User: What surface does this nanobody cover on its target, an ABM domain-containing protein?

Target: MAVKAYLQVTMVIPEKNRAAAAKVYTDYREPFLKTIPGAETKDLLIRDEDVQVLHGFDSVEHAKAYLDSEMFTQHVFPGLKPTWTADPEVRIYSVN

Starting nanobody: DVQLVESGGGLVQPGGSLRLSCAASGFTIRDATTSWFRQAPGKEREFIGAINRISGSTYYADSEKGRFTISRDNSKNTLYLQMNSLRPEDTAVYYCAAIRLDPPRRSRLKQYWGQGTLVTVSS

Here is the predicted structure of the unmutated complex.
């Protein structure tokens, strides 16, 4: 259990849509951790201005591959898209 | 500018085949996960299938397995949908879509759509 990379997906989600976004996160948290290669952690971070799903991976390569996965492209992204007001900001960091 | 342009739609008899093309410009098609959707009259847009940008692996909606094949030609910057054994219920406007991290910063996930091409399957 060693996180070597973080994937941050940050979204501007109005209050009225936060429950719907949280449901997508909740529905896919355990499937993510169990099936996505390299997945180690997944957290939902909340502040007034935005919402972030913070993903811990064992490598930058696995973090990048998730963005192209069936789970993300077919289920997570489409489920979240109606909830945000701007294109999501994506950052990937390696852990030093 | 990013554009996706579908072509190859038209009128076809039941049991026939059609190949749709989606020409991409303003980006290299293998830099995005690309997909096909359709929308029948009076219905919501429906996912058909997608191709993973790196591996080229395809995956399809359960309802469309077996008759439709997605492929791409990176040298022509084009996504394809081969449709076989067409039925009247396949009548729809067919759209291609792409999800990519937009340059120059590659920090924004953006989805792009083509304008669609009409396929009519008439018995």
């Amino acid at each position: 259990m060693a996180v070597k990379a973080y994937l941050q997906v940050t979204m501007v989600i109005p209050e009225k849509n936060r429950a719907a976004a949280a449901k997508v996160y909740t529905d896919y948290r355990e499937p993510f951790l169990k099936t996505i290669p390299g997945a180690e952690t997944k957290d939902l971070l909340i502040r007034d201005e935005d919402v972030q799903v913070l993903h811990g991976f064992d490598s930058v390569e696995h973090a990048k591959a998730y963005l192209d996965s069936e789970m993300f492209t077919q289920h997570v992204f489409p489920g979240l898209k109606p909830t945000w007001t701007a294109d999501p900001e994506v950052r990937i960091y390696s852990v030093n | 500018d990013v554009q996706l342009v579908e072509s190859g739609g038209g009128l076809v008899q039941p049991g026939g085949s059609l190949r749709l093309s989606c020409a991409a410009s303003g980006f290299t098609i293998r830099d995005a996960t690309t997909s096909w959707f359709r929308q029948a009259p009076g219905k919501e847009r429906e996912f058909i299938g997608a191709i993973n940008r790196i591996s080229g692996s395809t995956y399809y909606a359960d309802s469309e397995k077996g008759r439709f094949t997605i492929s791409r030609d990176n040298s022509k910057n084009t996504l394809y949908l081969q449709m076989n054994s067409l039925r009247p219920e396949d009548t729809a406007v067919y759209y291609c879509a792409a999800i990519r991290l937009d340059p120059p910063r590659r920090s924004r996930l953006k989805q792009y759509w083509g304008q669609g091409t009409l396929v009519t399957v008439s018995s």

Expert: It covers a largely helical stretch of the target from Lys64 to Lys81, plus a loop and strand from Asp87 to Arg91. CDR1 and CDR2 sit near target Asp68, while CDR3 follows the strand and reaches target Phe72 and Phe77. Numbering is sequential along each chain, not by an antibody scheme. The complexes are computed models, so every binding outcome is a prediction rather than a measurement.

User: What does R108L/Q111T do in CDR3?

Expert: It comes out far behind in the prediction against the start, our initial reference. Binder Arg108 hydrogen-bonds to the backbone of target Asp87, and binder Gln111 to target Lys81. Leucine has no polar side chain and threonine has less reach, so both bonds may be lost, but the mutant has no reliable pose to confirm this.

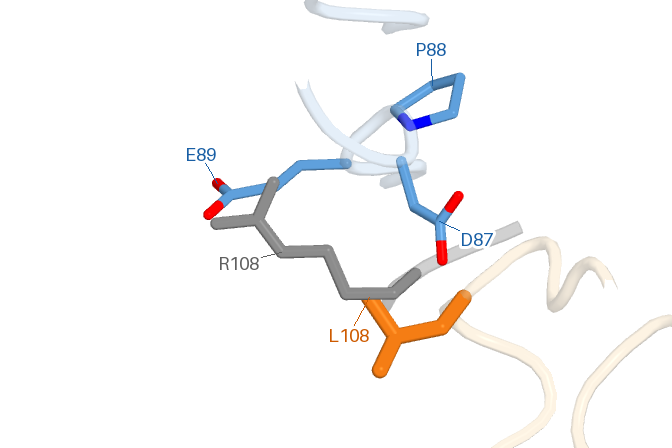
R108L is shown with the old side chain gray, the new one orange, and target Asp87, Pro88 and Glu89 blue. Dashes in these pictures mark polar contacts in a single prediction; the text goes by what most predictions agree on, which may be fewer bonds.

User: And L101I?

Expert: It is predicted to be deleterious. Leu101 in CDR3 rests against target Val90. Isoleucine branches closer to the backbone and may fit less well, though its placement is too uncertain to tell.

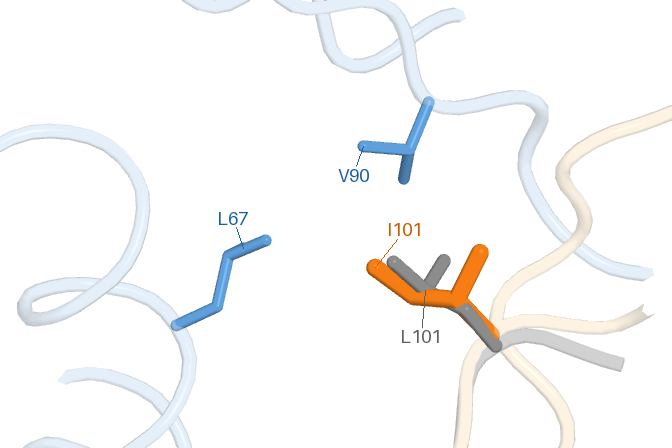
L101I is shown with target Leu67 and Val90.

User: How about S107M/R108N?

Expert: The modelled interaction gets weaker. Binder Ser107 pairs backbone to backbone with target Val90, and binder Arg108 lies against the target's acidic Asp87 and Glu89. Removing a positive charge there could hurt, but the mutations come together and yield no dependable pose.

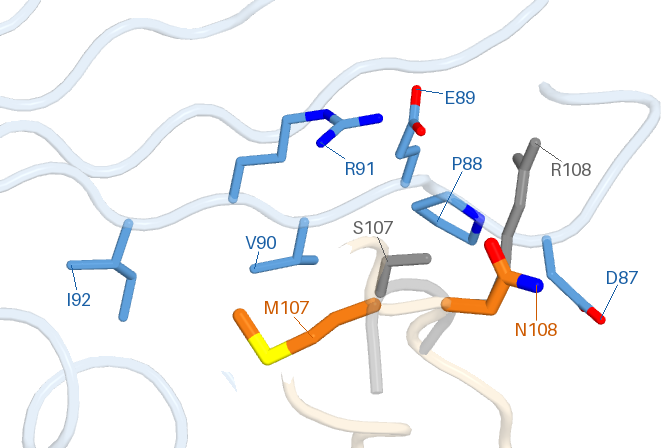
S107M/R108N appears beside the target segment from Asp87 to Ile92.

User: What happens with N52K in CDR2?

Expert: It comes out far ahead in the prediction and becomes the reference. Asparagine only grazes target Asp68, whereas lysine settles against it. Neighbouring binder Arg53 also gains hydrogen bonds, to the backbone of target Lys64 and from its own backbone to Asp68. A longer, positive side chain plausibly suits this acidic spot and helps seat the loop, even though binder Asp62 now lies near the like-charged target Glu70.

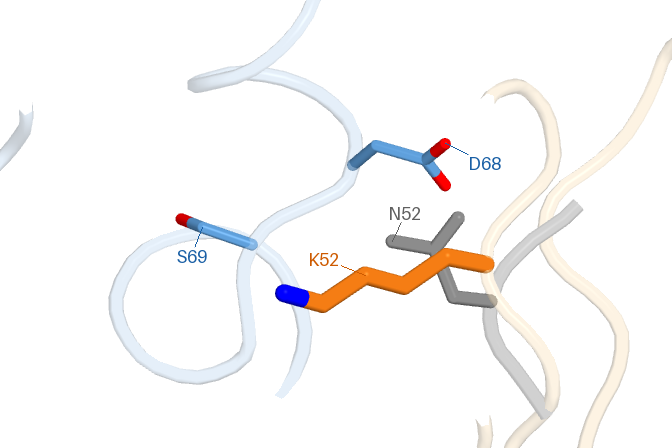
N52K is shown with target Asp68 and Ser69.

User: What about T34M/R105P?

Expert: The pair is predicted to be beneficial and joins the reference. Neither position 34 in CDR1 nor 105 in CDR3 keeps steady contact with the target, before or after, so contacts do not explain the gain. Methionine might improve internal packing, or proline might stiffen the loop.

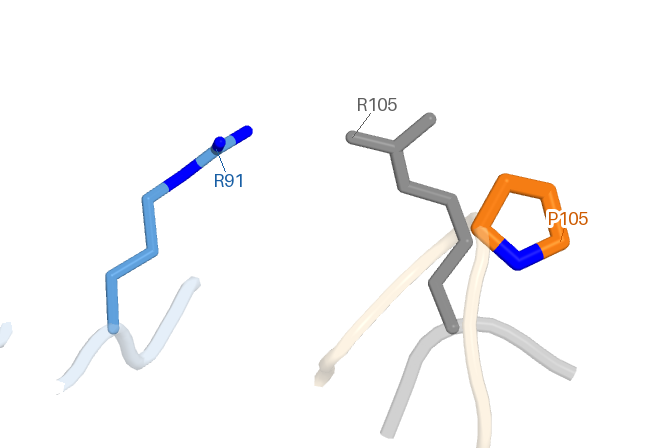
R105P is shown with target Arg91.

User: How does T33R/L109F fare?

Expert: The modelled interaction gets much weaker. Thr33 in CDR1 hydrogen-bonds to target Asp68 and touches Thr73, while Leu109 in CDR3 nestles among target Phe72, Phe77 and Val90. Both replacements are bulkier and may crowd the interface, but there is no trustworthy pose to check.

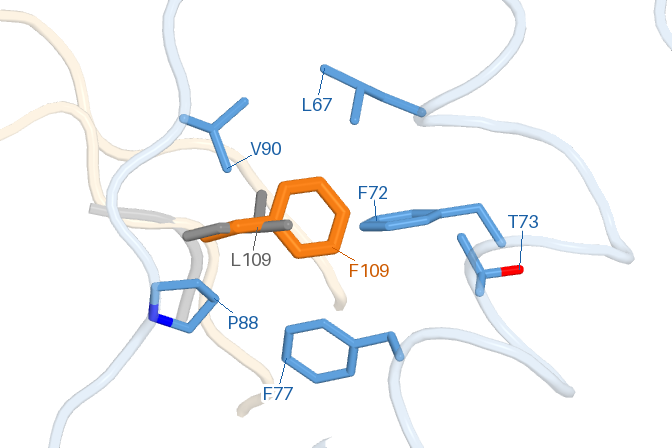
L109F appears among target residues including Phe72, Phe77 and Val90.

User: And Y59N/L101W?

Expert: It is predicted to be strongly deleterious. Tyr59 in CDR2 lies across target Ser69 and Glu70, hydrogen-bonding to Thr73 and the Asp68 backbone; asparagine merely brushes Glu70. Binder Ile54 also loses touch with target Lys64. The tryptophan adds contact with target Ile92 and a bond to the Val90 backbone, and binder Lys110 gains a salt bridge to target Asp87. Losing the tyrosine may outweigh those gains, though neither mutation is isolated.

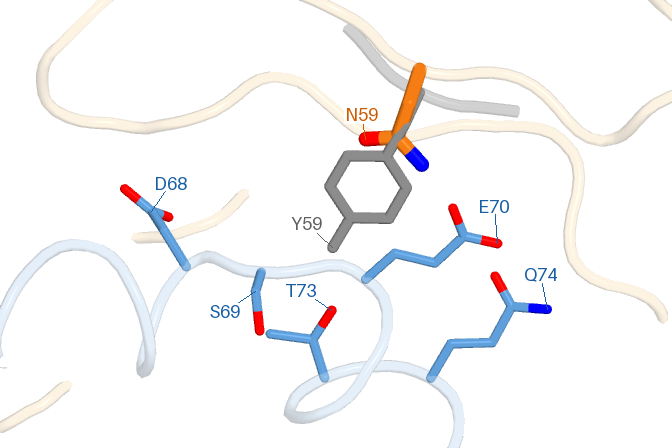
Y59N is shown with target residues including Asp68, Glu70 and Thr73.

User: What does R106M do?

Expert: It is predicted to be neutral, and the reference stays. This CDR3 arginine only skims target Glu89, and methionine makes no lasting contact, so there seems little to lose or gain.

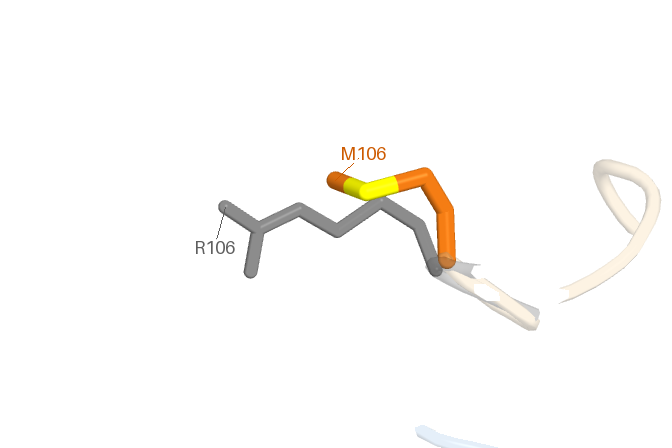
R106M is shown with no target residue near enough to draw.

User: What about S107D/Q111L?

Expert: This design comes out far behind in the prediction. Aspartate keeps the backbone bond to target Val90 and adds a salt bridge to target Arg91. Leucine touches target Phe77 and Lys81 but loses glutamine's hydrogen bond to the lysine. That loss looks the likelier cause, although this pair alone cannot settle it.

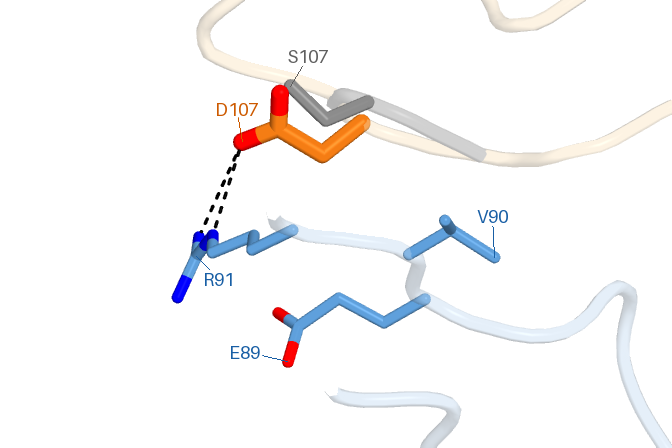
S107D appears beside target Glu89, Val90 and Arg91.

User: And R53E/L109F?

Expert: The modelled interaction gets far weaker. Binder Arg53 forms a salt bridge with target Asp68, and glutamate puts a like charge there instead. Phenylalanine retains leucine's contacts and reaches target Leu67, but the pose shifts and binder Tyr59 loses its hold on target Asp68 and Ser69. Repulsion and extra bulk could both contribute.

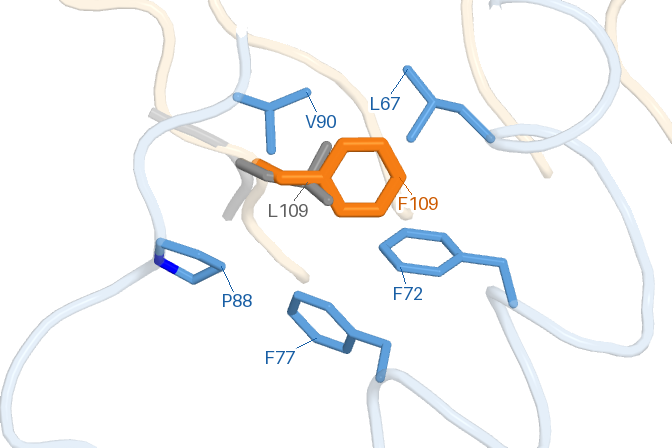
L109F is shown with target Leu67, Phe72, Phe77, Pro88 and Val90.

User: How does D102E/S107D compare?

Expert: It comes out ahead in the prediction and becomes the reference. Binder position 102 has no stable target contact with either residue. Binder Asp107 again adds a salt bridge to target Arg91 while preserving the backbone pairing. That is a plausible source of the gain, though D102E may contribute. It also strengthens the suspicion that Q111L was the costly mutation earlier.

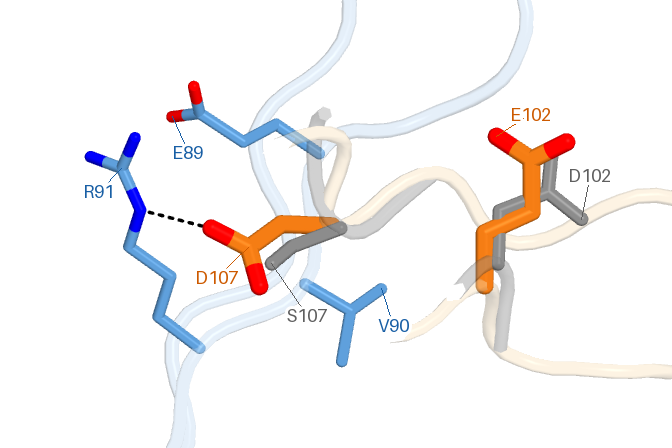
D102E/S107D is shown with target Glu89, Val90 and Arg91.

User: What happens with R53L/Y59R?

Expert: The pair is predicted to be highly deleterious. Leucine keeps the backbone bond to target Asp68 but gives up the salt bridge. The new arginine forms a salt bridge with target Glu70 and touches Gln74, yet tyrosine's hydrogen bonds disappear. A new charge pair apparently cannot replace the network around target Asp68.

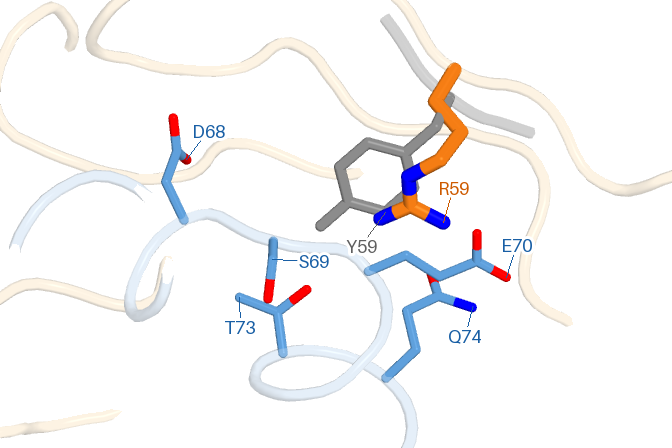
Y59R appears with target residues including Glu70, Thr73 and Gln74.

User: And D107L/R108Y?

Expert: It falls far behind in the prediction. Both new side chains still touch the same target residues, but the salt bridge to target Arg91 and the hydrogen bond to the Asp87 backbone are gone. Binder Lys110 gains a salt bridge to target Asp87, seemingly too little compensation. This stretch appears to need polar partners as well as contact.

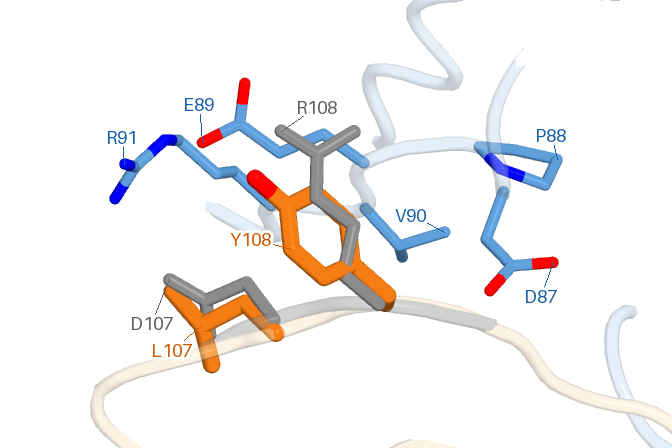
D107L/R108Y is shown along target Asp87 to Arg91.

User: What does D107I do alone?

Expert: The modelled interaction gets weaker. Isoleucine preserves the backbone bond to target Val90 and still leans on Arg91, but cannot pair with its charge. Since the design slips even as binder Arg108 gains a salt bridge to target Glu89, this single mutation supports the value of an acid at binder position 107.

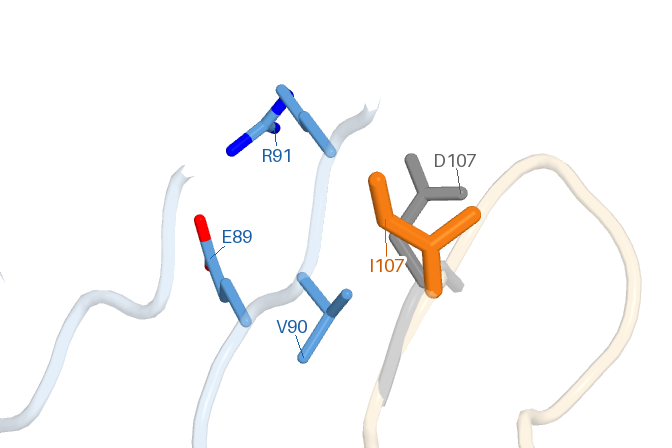
D107I appears beside target Glu89, Val90 and Arg91.

User: How about R108N/L109M?

Expert: It is predicted to be strongly deleterious. Asparagine hydrogen-bonds to the backbones of target Asp87 and Pro88 but loses arginine's contact with Glu89. Methionine keeps leucine's contacts and adds target Leu67. These contacts hardly explain so large a drop; the missing positive charge or methionine's flexibility might.

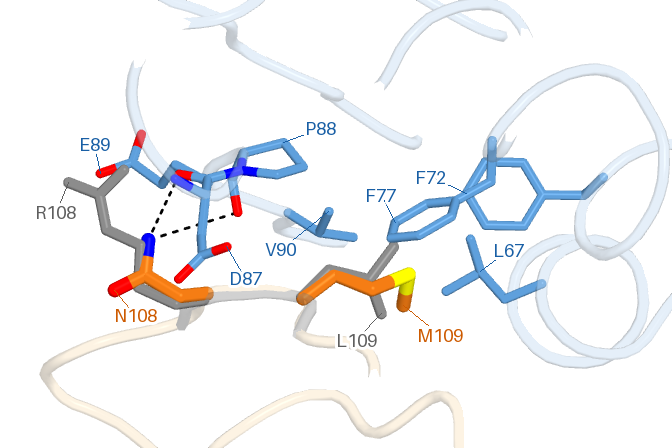
R108N/L109M is shown with target residues including Leu67, Phe77, Asp87 and Glu89.

User: What about R53A/K110Y?

Expert: It comes out far behind in the prediction. Alanine cannot make arginine's salt bridge to target Asp68, and tyrosine removes a positive charge that rests against target Asp87. Either could matter, but the model cannot place this design reliably, so its contacts are unknown.

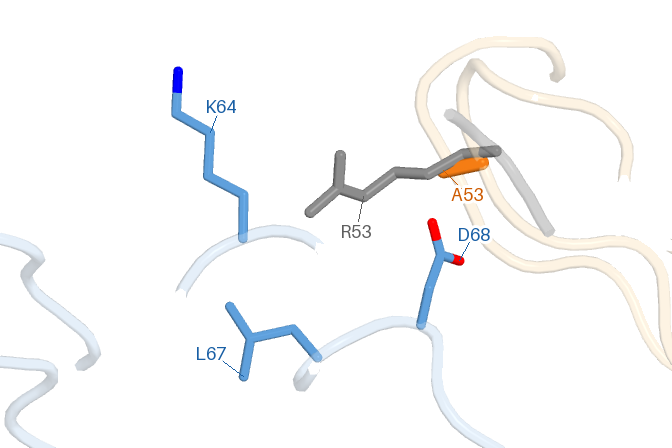
R53A, laid onto the reference's pose, is shown with target Lys64, Leu67 and Asp68.

User: And D107Y/L109W?

Expert: The modelled interaction gets much weaker. Tyrosine forfeits the salt bridge to target Arg91, although binder Arg108 gains one to target Glu89. Tryptophan keeps leucine's contacts and reaches target Leu67, while binder Thr33 loses touch with target Thr73. The lost charge probably hurts, and the large ring may disturb the fit.

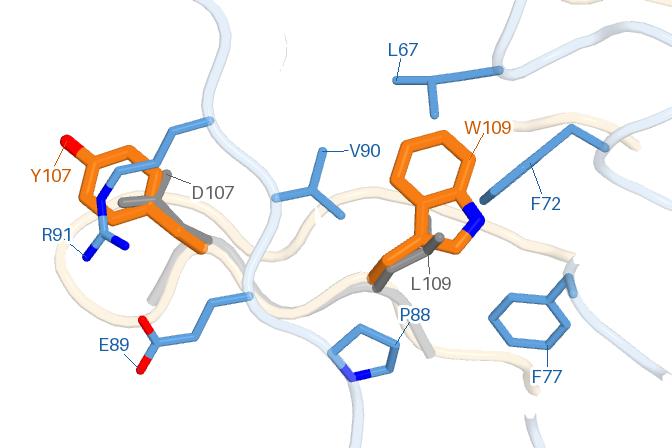
D107Y/L109W appears with target residues including Leu67, Phe72, Phe77 and Arg91.

User: Which design is best overall?

Expert: The one carrying T34M/N52K/D102E/R105P/S107D. It comes out far ahead of the start in the prediction, with a confidently modelled interface.

Final nanobody: DVQLVESGGGLVQPGGSLRLSCAASGFTIRDATMSWFRQAPGKEREFIGAIKRISGSTYYADSEKGRFTISRDNSKNTLYLQMNSLRPEDTAVYYCAAIRLEPPPRDRLKQYWGQGTLVTVSS

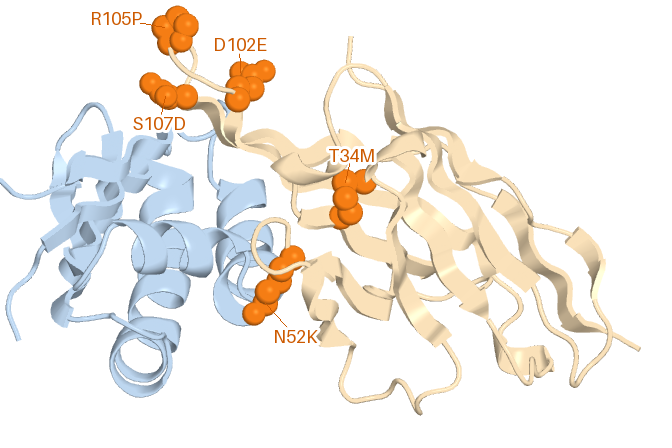
The whole final complex is shown with the target pale blue, the binder pale orange, and side chains that differ from the start as orange spheres.

User: What does this target want from a binder?

Expert: The predictions favor matched charges around a hydrophobic centre. Around target Asp68, they favor positive Lys52 and Arg53 on the binder, supported by hydrogen bonds from Thr33 and Tyr59. Lys52 has the clearest evidence, since its gain comes from a single mutation. Along the target's loop and strand, they favor backbone pairing, with acidic binder Asp107 facing target Arg91 and basic binder Arg108 beside target Asp87 and Glu89.

In the centre, they favor binder Leu101 against target Val90 and binder Leu109 among target Phe72, Phe77 and Val90, with polar binder Gln111 reaching target Lys81. They disfavor isoleucine at binder position 101 and hydrophobic replacements for Asp107. Designs that remove the binder's Arg53, Tyr59, Arg108 or Gln111, or swap Leu109 for methionine or an aromatic residue, also fall behind, though that evidence comes from paired mutations. Extra contacts alone do not ensure stronger predicted binding, particularly when existing hydrogen bonds or salt bridges are given up.